User: The target is a histidine kinase/HSP90-like ATPase domain-containing protein from Streptosporangiaceae, possibly just one domain of it.

Target sequence: MTATGDRRWPITSDLAGLRERIQLSATRAGLSGERLDNLLIAANEAAINVLEHGGGSGTVSIWQDDSFLTVDVTDSVGSLKPQDAVRGRPERGASRGFGLWLMSQLCDQLNIHQGPDGSRVRLRMRLHPSGS

Starting nanobody: QVQLVESGGSLVQPGGSLRLSCAASGRINNNYAIGWFRQAPGKEREFVAAIVLRGSGTNYADSAKGRFTLSRDNTKNTVYLQMNSLKPDDTAVYYCAARDLLAGNILDGEYAYWGQGTQVTVSS

Computed backbone of the complex, before any changes:
């Protein structure tokens, strides 16, 4: 990755733990309040997508530059799964379109890259000069 | 705890309209979404539409776009589903459900609270 992420973790079903890690980095970058909550919600959705629809494994990384705090959520193995949705029975409330839509509403930028090696959802929150 | 009560289901002719209501009570806050789902006999439950309480943003399944509209009464924790141009394929039990968008694990990240359902029947 062009910018080495400060932190990188495997995705597990412990979404609260994942959010705590993201929250630590985000607050250091100056996010708080509603914008922090928006990022945490978006990251939750992205992680759920990996666990439910992206082969069940992936990573989360977080990093910042002068302009943005970035959370990358990757699915490292899911691109070889059959298109057959045999395991993907309709879930209670599961909707792929809803999760992606929600991420786009809550983050300043959403980028999705899908390739033969897997997929990456990139969530970005613009950083401002703080408090002024 | 969140409690949800649906109302408004009825029998209607093809091409007709109905408005469903979902009254929410209990410990519900801006970090929740309210969704509408439906289940026809012998079929799996499917997503219809959802509204995010944080900003009232809405999202619709392809089958609902252009025909169904979500709205919300800010003075009463109530979400409405306006259904127009109804077709026989819309016949189902309609449920509203609530989801905590900041849930702590994947099982709790689903719609955890459900109403009892309201029957919509579209038939001549």
């Amino acid at each position: 990755m062009t910018a080495t992420g400060d932190r990188r973790w495997p995705i597990t079903s412990d979404l609260a733990g994942l959010r705590e890690r993201i929250q630590l980095s985000a607050t250091r970058a100056g996010l708080s309040g509603e914008r922090l909550d928006n990022l945490l919600i978006a990251a939750n959705e992205a992680a759920i997508n990996v666990l439910e629809h992206g082969g069940g494994s992936g990573t989360v990384s977080i990093w910042q530059d002068d302009s943005f705090l970035t959370v990358d959520v990757t699915d490292s193995v899911g691109s070889l799964k059959p298109q057959d949705a045999v395991r993907g029975r309709p879930e209670r409330g599961a909707s792929r379109g809803f999760g992606l839509w929600l991420m786009s509403q809550l983050c300043d930028q959403l980028n999705i890259h899908q390739g033969p090696d897997g997929s990456r959802v990139r969530l970005r929150m613009r950083l401002h000069p703080s408090g002024s | 705890q969140v409690q949800l009560v649906e109302s408004g289901g009825s029998l209607v002719q093809p091409g007709g309209s109905l408005r469903l209501s979902c009254a929410a009570s209990g410990r519900i806050n801006n970090n929740y979404a309210i969704g509408w789902f439906r289940q026809a006999p012998g079929k799996e439950r499917e997503f219809v539409a959802a509204i995010v309480l944080r900003g009232s943003g809405t999202n619709y399944a392809d089958s609902a776009k252009g025909r169904f509209t979500l709205s919300r009464d800010n003075t009463k924790n109530t979400v409405y589903l306006q259904m127009n141009s109804l077709k026989p394929d819309d016949t189902a039990v309609y449920y509203c459900a609530a989801r905590d968008l900041l849930a702590g694990n994947i099982l709790d990240g689903e719609y955890a609270y459900w109403g009892q359902g309201t029957q919509v029947t579209v038939s001549s």

Where is the site?

Reply: It is mostly helical, taking in the target's Leu15 and Arg19, an acid-rich stretch from Glu34 to Glu52, and a hydrophobic patch at Phe98, Trp101 and Leu102. Loops add Ser13 and Gly93. All structures and binding outcomes here are predicted, not measured.

Numbering is sequential along each chain rather than by an antibody scheme. Mutated residues are always the binder's, and the partners they contact are the target's.

User: Take p.Val52Tyr/p.Arg54His/p.Arg99Phe. In CDR2, Val52 sits on the hydrophobic patch, while Arg54 salt-bridges Glu34 and Asp37 and hydrogen-bonds Asn38. In CDR3, Arg99 pairs with Glu45.

Reply: That is a large predicted loss against the start, with no reliable pose. Removing two positive charges from beside acidic residues is a plausible cause.

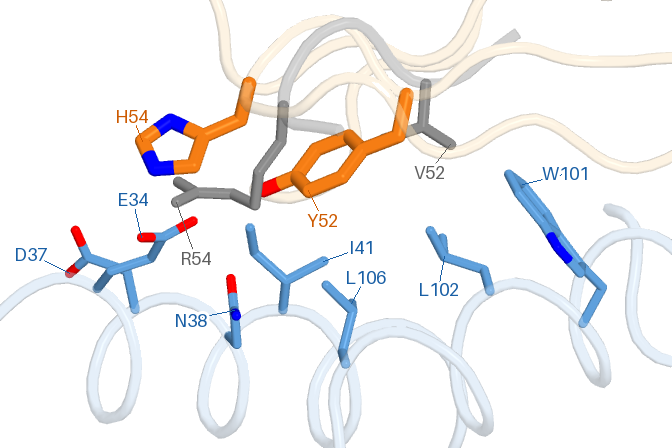
Mutations p.Val52Tyr/p.Arg54His near target Glu34, Asp37 and Trp101, with old side chains gray, new ones orange and target residues blue. In every panel, a dashed line is a polar contact in that particular model; the description keeps to bonds found in a majority of the models.

User: What about p.Val52Ile/p.Asn59Asp/p.Gly104Tyr? Like Val52, Asn59 touches Phe98 and Trp101. Gly104 makes backbone hydrogen bonds with Leu15 and Ala16.

Reply: A predicted loss. Ile52 and Asp59 both miss Phe98, and Tyr104 rests on Ala16 without the backbone bonds. Binder Leu102 also loses its bond to Arg19, so the ring may displace the loop.

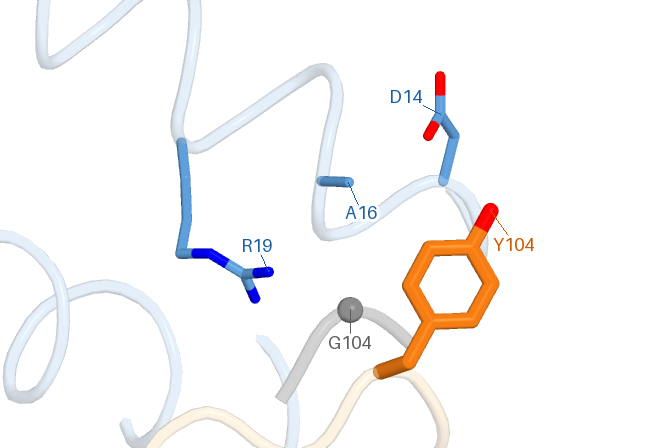
Mutation p.Gly104Tyr beside target Asp14, Ala16 and Arg19.

User: And p.Arg54Lys/p.Thr58Asn/p.Leu102Tyr? Arg54 holds its acids, Thr58 grazes Trp101, and binder Leu102 lies against Arg19, Leu40 and Ile41.

Reply: The predicted loss is large, and no convincing pose emerges. Lysine keeps the charge but may not reproduce arginine's hydrogen bonds, and tyrosine's hydroxyl may suit that greasy spot poorly.

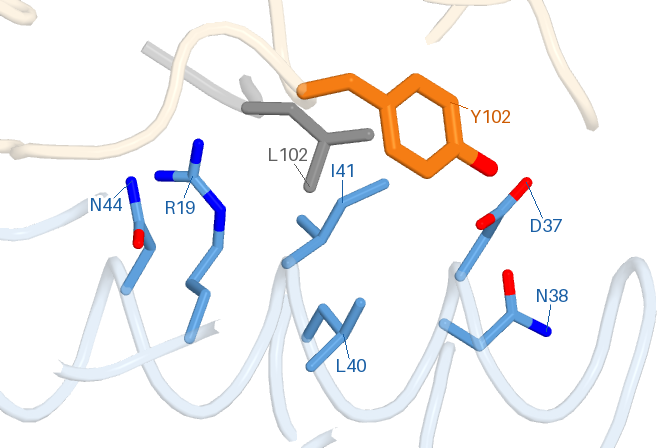
Mutation p.Leu102Tyr, overlaid on the earlier pose, near target Arg19, Leu40 and Ile41.

User: How does p.Arg54Tyr/p.Asn105Met/p.Ile106Phe fare? Besides Arg54's salt bridges, Asn105 brushes Ser13 and Leu15, and Ile106 contacts Ser13, Leu51 and Glu52.

Reply: It brings a large predicted loss and cannot be placed confidently. Tyrosine cannot form salt bridges, and Phe106 may be too bulky.

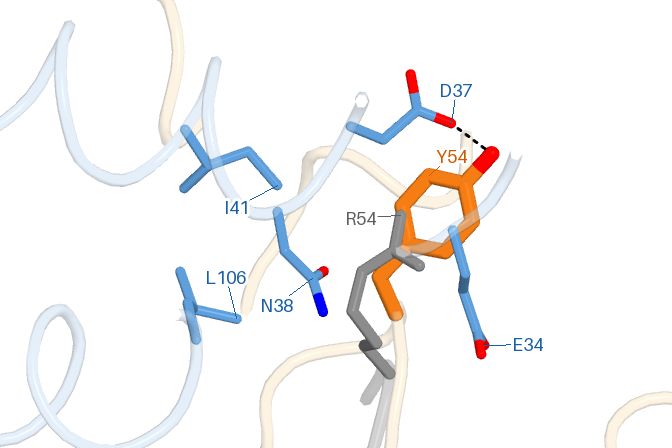
Mutation p.Arg54Tyr near target Glu34, Asp37 and Asn38.

User: Consider p.Arg54Thr/p.Leu102Lys/p.Ala103Asp. Arg54 faces the acids, binder Leu102 meets Leu40 and Ile41, and Ala103's backbone bonds to Arg19 and Asn44.

Reply: A large loss is predicted, without a dependable pose. Lys102 would put a positive charge beside Arg19 and hydrophobic residues, probably compounding the missing salt bridges.

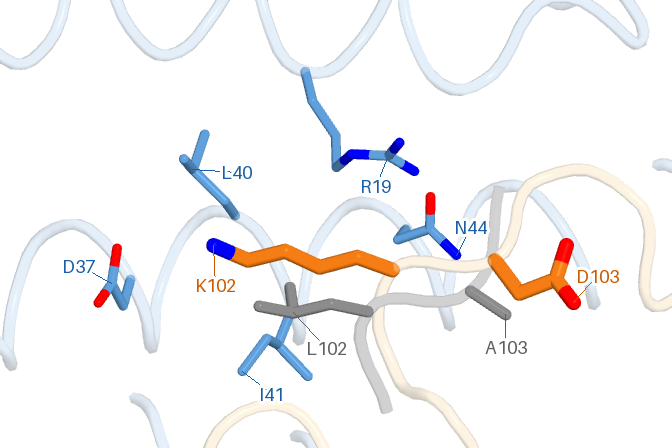
Mutations p.Leu102Lys/p.Ala103Asp near target Arg19, Ile41 and Asn44.

User: What of p.Asn59Asp/p.Arg99Asp/p.Leu102Asn? These positions contact Phe98 and Trp101, Glu45, and the Leu40 and Ile41 surface, respectively.

Reply: This variant suffers a large predicted loss, its placement unresolved. Asp99 would likely repel Glu45, and Asn102 offers little hydrophobic surface.

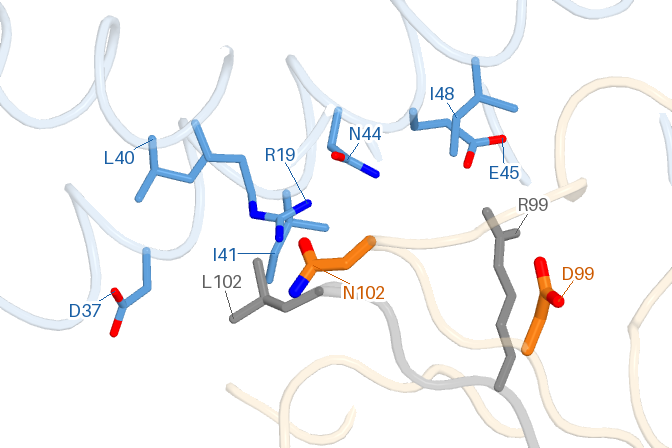
Mutations p.Leu102Asn/p.Arg99Asp near target Leu40, Ile41 and Glu45.

User: And p.Gly57Leu/p.Ala103Pro/p.Asp108Asn? Gly57 scarcely reaches Trp101, Ala103 bonds to Arg19 and Asn44, and Asp108 has no stable partner.

Reply: A predicted gain, so all three carry forward as the running best. Leu57 now packs against Trp101, Pro103 keeps only the Arg19 bond, and Asn108 remains free. Binder Phe47 leaves Ser95, and Arg54 releases Asn38. Covering the tryptophan and stiffening CDR3 may outweigh those lost contacts, though no mutation is isolated.

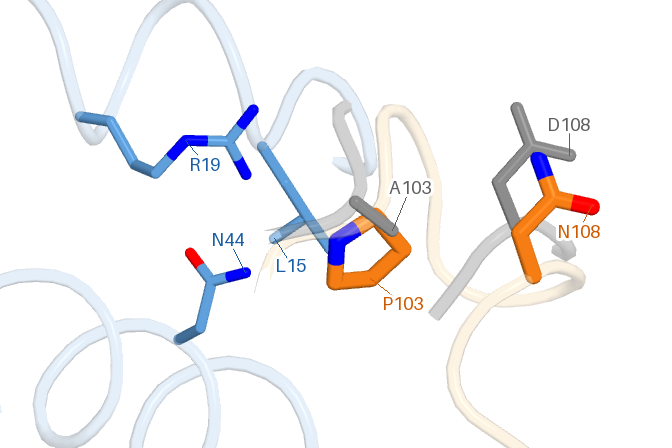
Mutations p.Ala103Pro/p.Asp108Asn with target Leu15, Arg19 and Asn44.

User: From there, take p.Leu101Ile/p.Leu102Phe/p.Ile106Val. Leu101 touches Ile41 and the target's Leu102, with a backbone bond to Asn44. Binder Leu102 covers Arg19, Leu40 and Ile41, and Ile106 meets Ile48, Leu51 and Glu52.

Reply: The result is a predicted loss. Phe102 keeps the same partners, and Val106 shifts toward Ser13 and Leu15, gaining a backbone bond to Ser13. Ile101 retains only Ile41, perhaps because branching near the backbone disturbs the Asn44 bond.

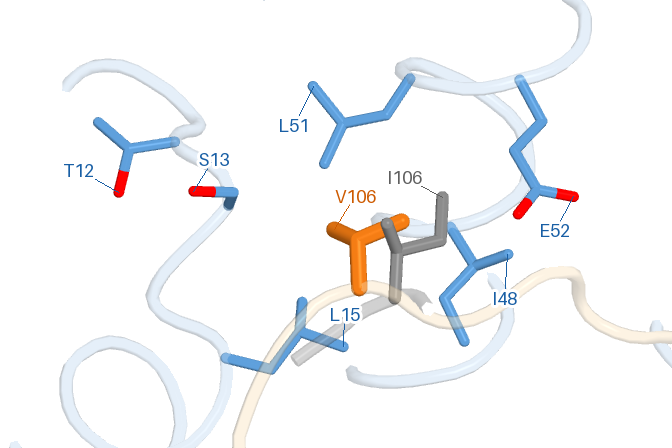
Mutation p.Ile106Val among target Ser13, Leu15 and Leu51.

User: How about p.Thr58Gly/p.Leu101Pro/p.Asn105Gln? Thr58 only skims Trp101 and Asn105 skims Ser13 and Leu15, while Leu101 engages Ile41 and Asn44.

Reply: It gives a large predicted loss and no trustworthy pose. Proline may distort the backbone facing Asn44 while giving up leucine's reach.

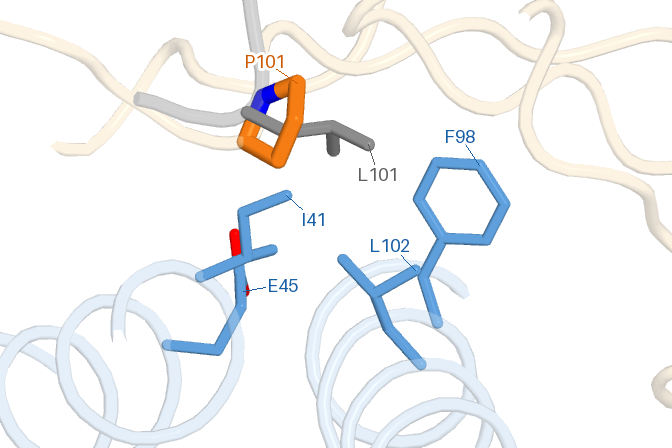
Mutation p.Leu101Pro near target Ile41, Glu45 and Phe98.

User: And p.Asn105Asp/p.Ile106Pro/p.Asn108Asp? Asn105 lightly touches Ser13 and Leu15, Ile106 rests on Ile48, Leu51 and Glu52, and Asn108 is unpartnered.

Reply: The prediction is essentially unchanged, so the running best stays. Pro106 settles against Ser13, Leu15 and Leu51, and neither aspartate adds contacts. Position 106 seems to accept compact nonpolar residues.

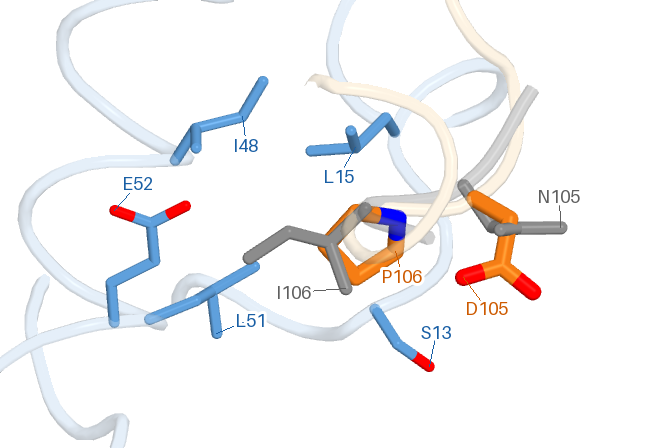
Mutations p.Ile106Pro/p.Asn105Asp near target Ser13, Leu15 and Leu51.

User: What about p.Pro103Ala/p.Tyr111Ala/p.Ala112Lys? Pro103 bonds to Arg19, Tyr111 grazes Phe98, and Ala112 has no lasting contact.

Reply: That yields a predicted loss. Ala103 keeps the bond, Ala111 loses touch, Lys112 brushes Ser95, and binder Ile106 picks up Leu15. These small shifts explain little; proline and tyrosine may help shape the loop.

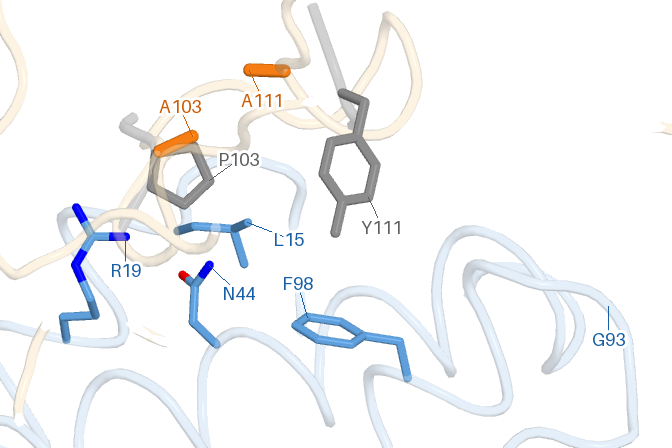
Mutations p.Pro103Ala/p.Tyr111Ala with target Arg19, Asn44 and Phe98.

User: Take p.Ser56Asp/p.Leu102Phe/p.Ile106Val. Ser56 has no steady partner, binder Leu102 covers Arg19, Leu40 and Ile41, and Ile106 meets Ile48, Leu51 and Glu52.

Reply: This is a predicted gain, and all three join the running best. Phe102 lies against Arg19, Asp37 and Ile41, with a backbone bond to Arg19. Val106 keeps isoleucine's partners and bonds to Ser13, as does binder Asn105. Pro103 reaches Leu15, though Leu101 leaves the target's Leu102.

The same Phe102 and Val106 accompany a predicted loss alongside Ile101, which suggests Ile101 is harmful. Asp56 could also help, although it makes no steady contact.

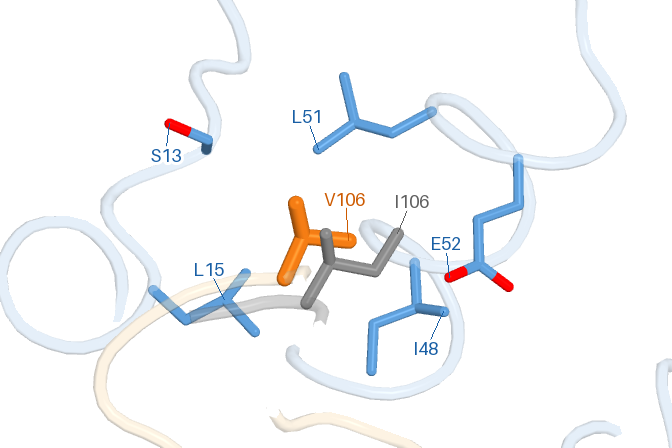
Mutation p.Ile106Val among target Ser13, Ile48, Leu51 and Glu52.

User: Then p.Arg99Lys/p.Gly104Pro/p.Tyr111Asn? Arg99 pairs with Glu45 and leans on Phe98, Gly104 bonds to Leu15 and Ala16, and Tyr111 grazes Phe98.

Reply: A large predicted loss follows. Lys99 and Pro104 preserve those contacts, and Asn111 brushes Ile48. Elsewhere, Val106 gains Leu15, but Val52 loses Phe98, Arg54 loses Ile41, and Leu101 loses its Asn44 bond. A reshaped CDR3 may loosen the wider fit.

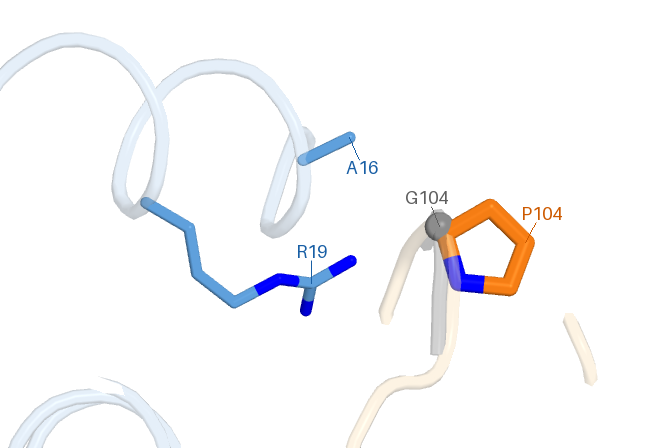
Mutation p.Gly104Pro beside target Ala16 and Arg19.

User: And p.Arg54Val/p.Phe102Trp/p.Gly104Asn? Arg54 now salt-bridges Asp37 and touches Ile41, Phe102 covers Arg19, Asp37 and Ile41, and Gly104 holds Leu15 and Ala16.

Reply: The outcome is a predicted loss. Val54 makes only glancing contacts, and Trp102 adds Leu40 but drops the Arg19 backbone bond. Asn104 keeps its backbone bonds and adds a hydrogen bond to Arg19, which apparently cannot compensate.

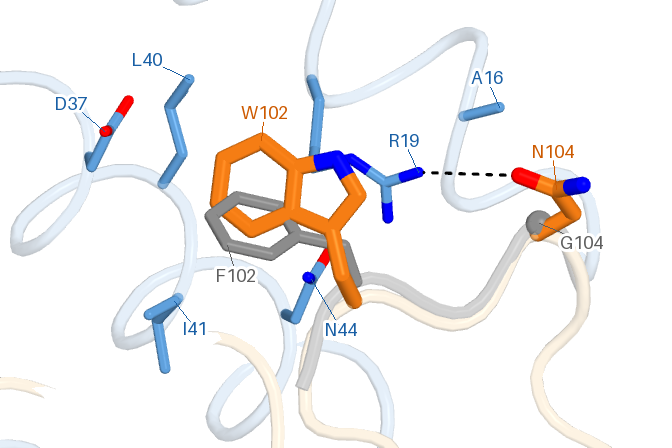
Mutations p.Phe102Trp/p.Gly104Asn near target Ala16, Arg19 and Leu40.

User: What of p.Arg54Lys/p.Asn59Arg/p.Tyr111His? Arg54 engages Asp37 and Ile41, Asn59 rests on Trp101, and Tyr111 skims Phe98.

Reply: Here the predicted loss is large, and the pose moves. Lys54 keeps the salt bridge, Arg59 stays on Trp101, and His111 reaches Ile48 and Glu52. Binder Ala33, Phe37 and Ala50 make new contacts with the hydrophobic patch, but Val52 loses most of it and Leu57 leaves Trp101. The long Arg59 may push CDR2 aside.

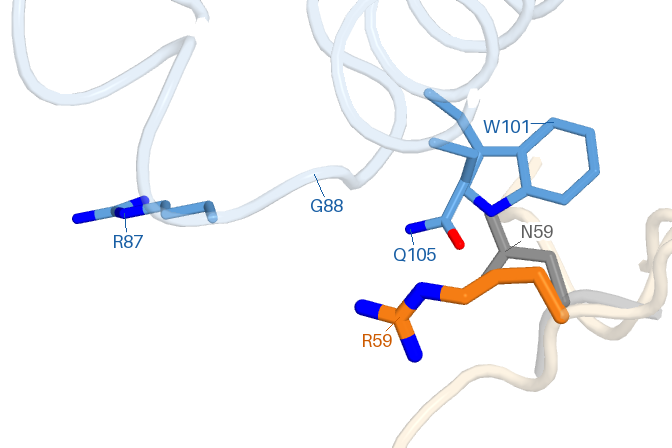
Mutation p.Asn59Arg near target Trp101 and Gln105, with the earlier binder overlaid on the variant's pose.

User: How does p.Arg99Phe/p.Leu101Gly/p.Phe102Tyr do? Arg99 holds Glu45 and Phe98, Leu101 holds Ile41 and Asn44, and Phe102 covers Arg19, Asp37 and Ile41.

Reply: It shows a large predicted loss, with no credible pose. Sacrificing a salt bridge and leucine's packing together probably undermines CDR3, and tyrosine's hydroxyl may add to that.

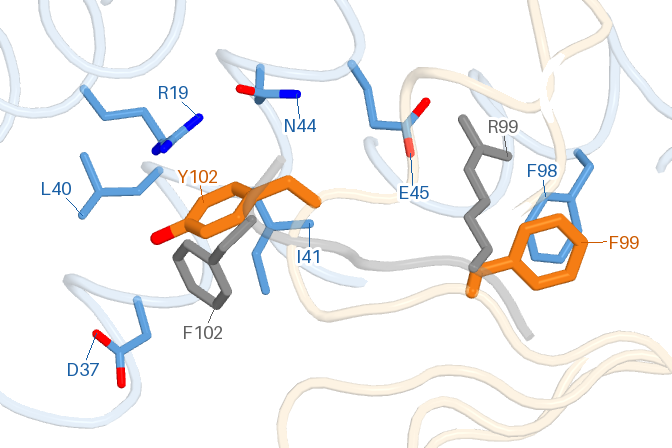
Mutations p.Phe102Tyr/p.Arg99Phe near target Arg19, Ile41 and Glu45.

User: And p.Val52Trp/p.Arg54Asp/p.Val106Glu? Val52 sits on the hydrophobic patch, Arg54 pairs with Asp37, and Val106 contacts Ser13, Ile48, Leu51 and Glu52.

Reply: A large loss is predicted, and the pose is uncertain. Asp54 and Glu106 would each face a like charge, and Trp52 probably crowds the patch.

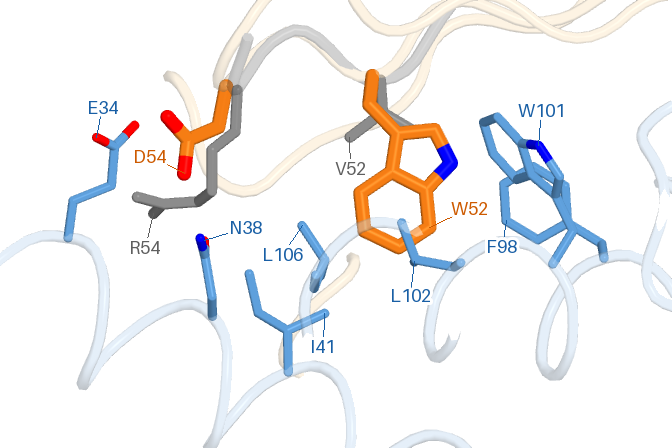
Mutations p.Val52Trp/p.Arg54Asp, overlaid on the earlier pose, near target Glu34, Phe98 and Trp101.

User: Which design is best overall?

Reply: The one carrying p.Ser56Asp/p.Gly57Leu/p.Leu102Phe/p.Ala103Pro/p.Ile106Val/p.Asp108Asn. It is a large predicted gain over the start, with a moderately confident interface.

Final sequence: QVQLVESGGSLVQPGGSLRLSCAASGRINNNYAIGWFRQAPGKEREFVAAIVLRGDLTNYADSAKGRFTLSRDNTKNTVYLQMNSLKPDDTAVYYCAARDLFPGNVLNGEYAYWGQGTQVTVSS

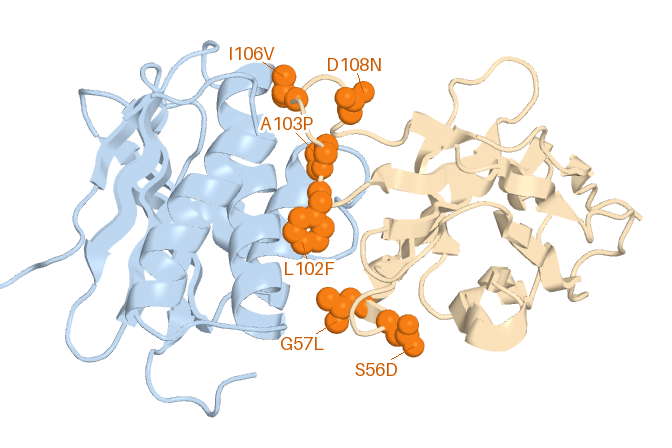
The final complex, target pale blue and binder pale orange, with side chains that differ from the start as orange spheres.

User: What does this target want from a binder?

Reply: Mutations come in groups, so single-position preferences are inferences. The predictions favor arginine at binder positions 54 and 99, facing the target's Asp37 and Glu45. Every variant replacing either shows a predicted loss, even with lysine. They also favor a small Val52 on the hydrophobic patch, with Leu57 and Asn59 against Trp101.

In CDR3, they favor Leu101 and Phe102 over the target's Ile41, then Pro103, Gly104 and Asn105 forming hydrogen bonds along Arg19, Ala16, Leu15 and Ser13. Position 106 suits a compact nonpolar residue such as valine against Leu51, and Tyr111 seems worth keeping.

They disfavor larger residues at binder position 52, polar or charged ones at 102, replacing Leu101 or Gly104, and acids at 54, 99 or 106, where the target is already negative.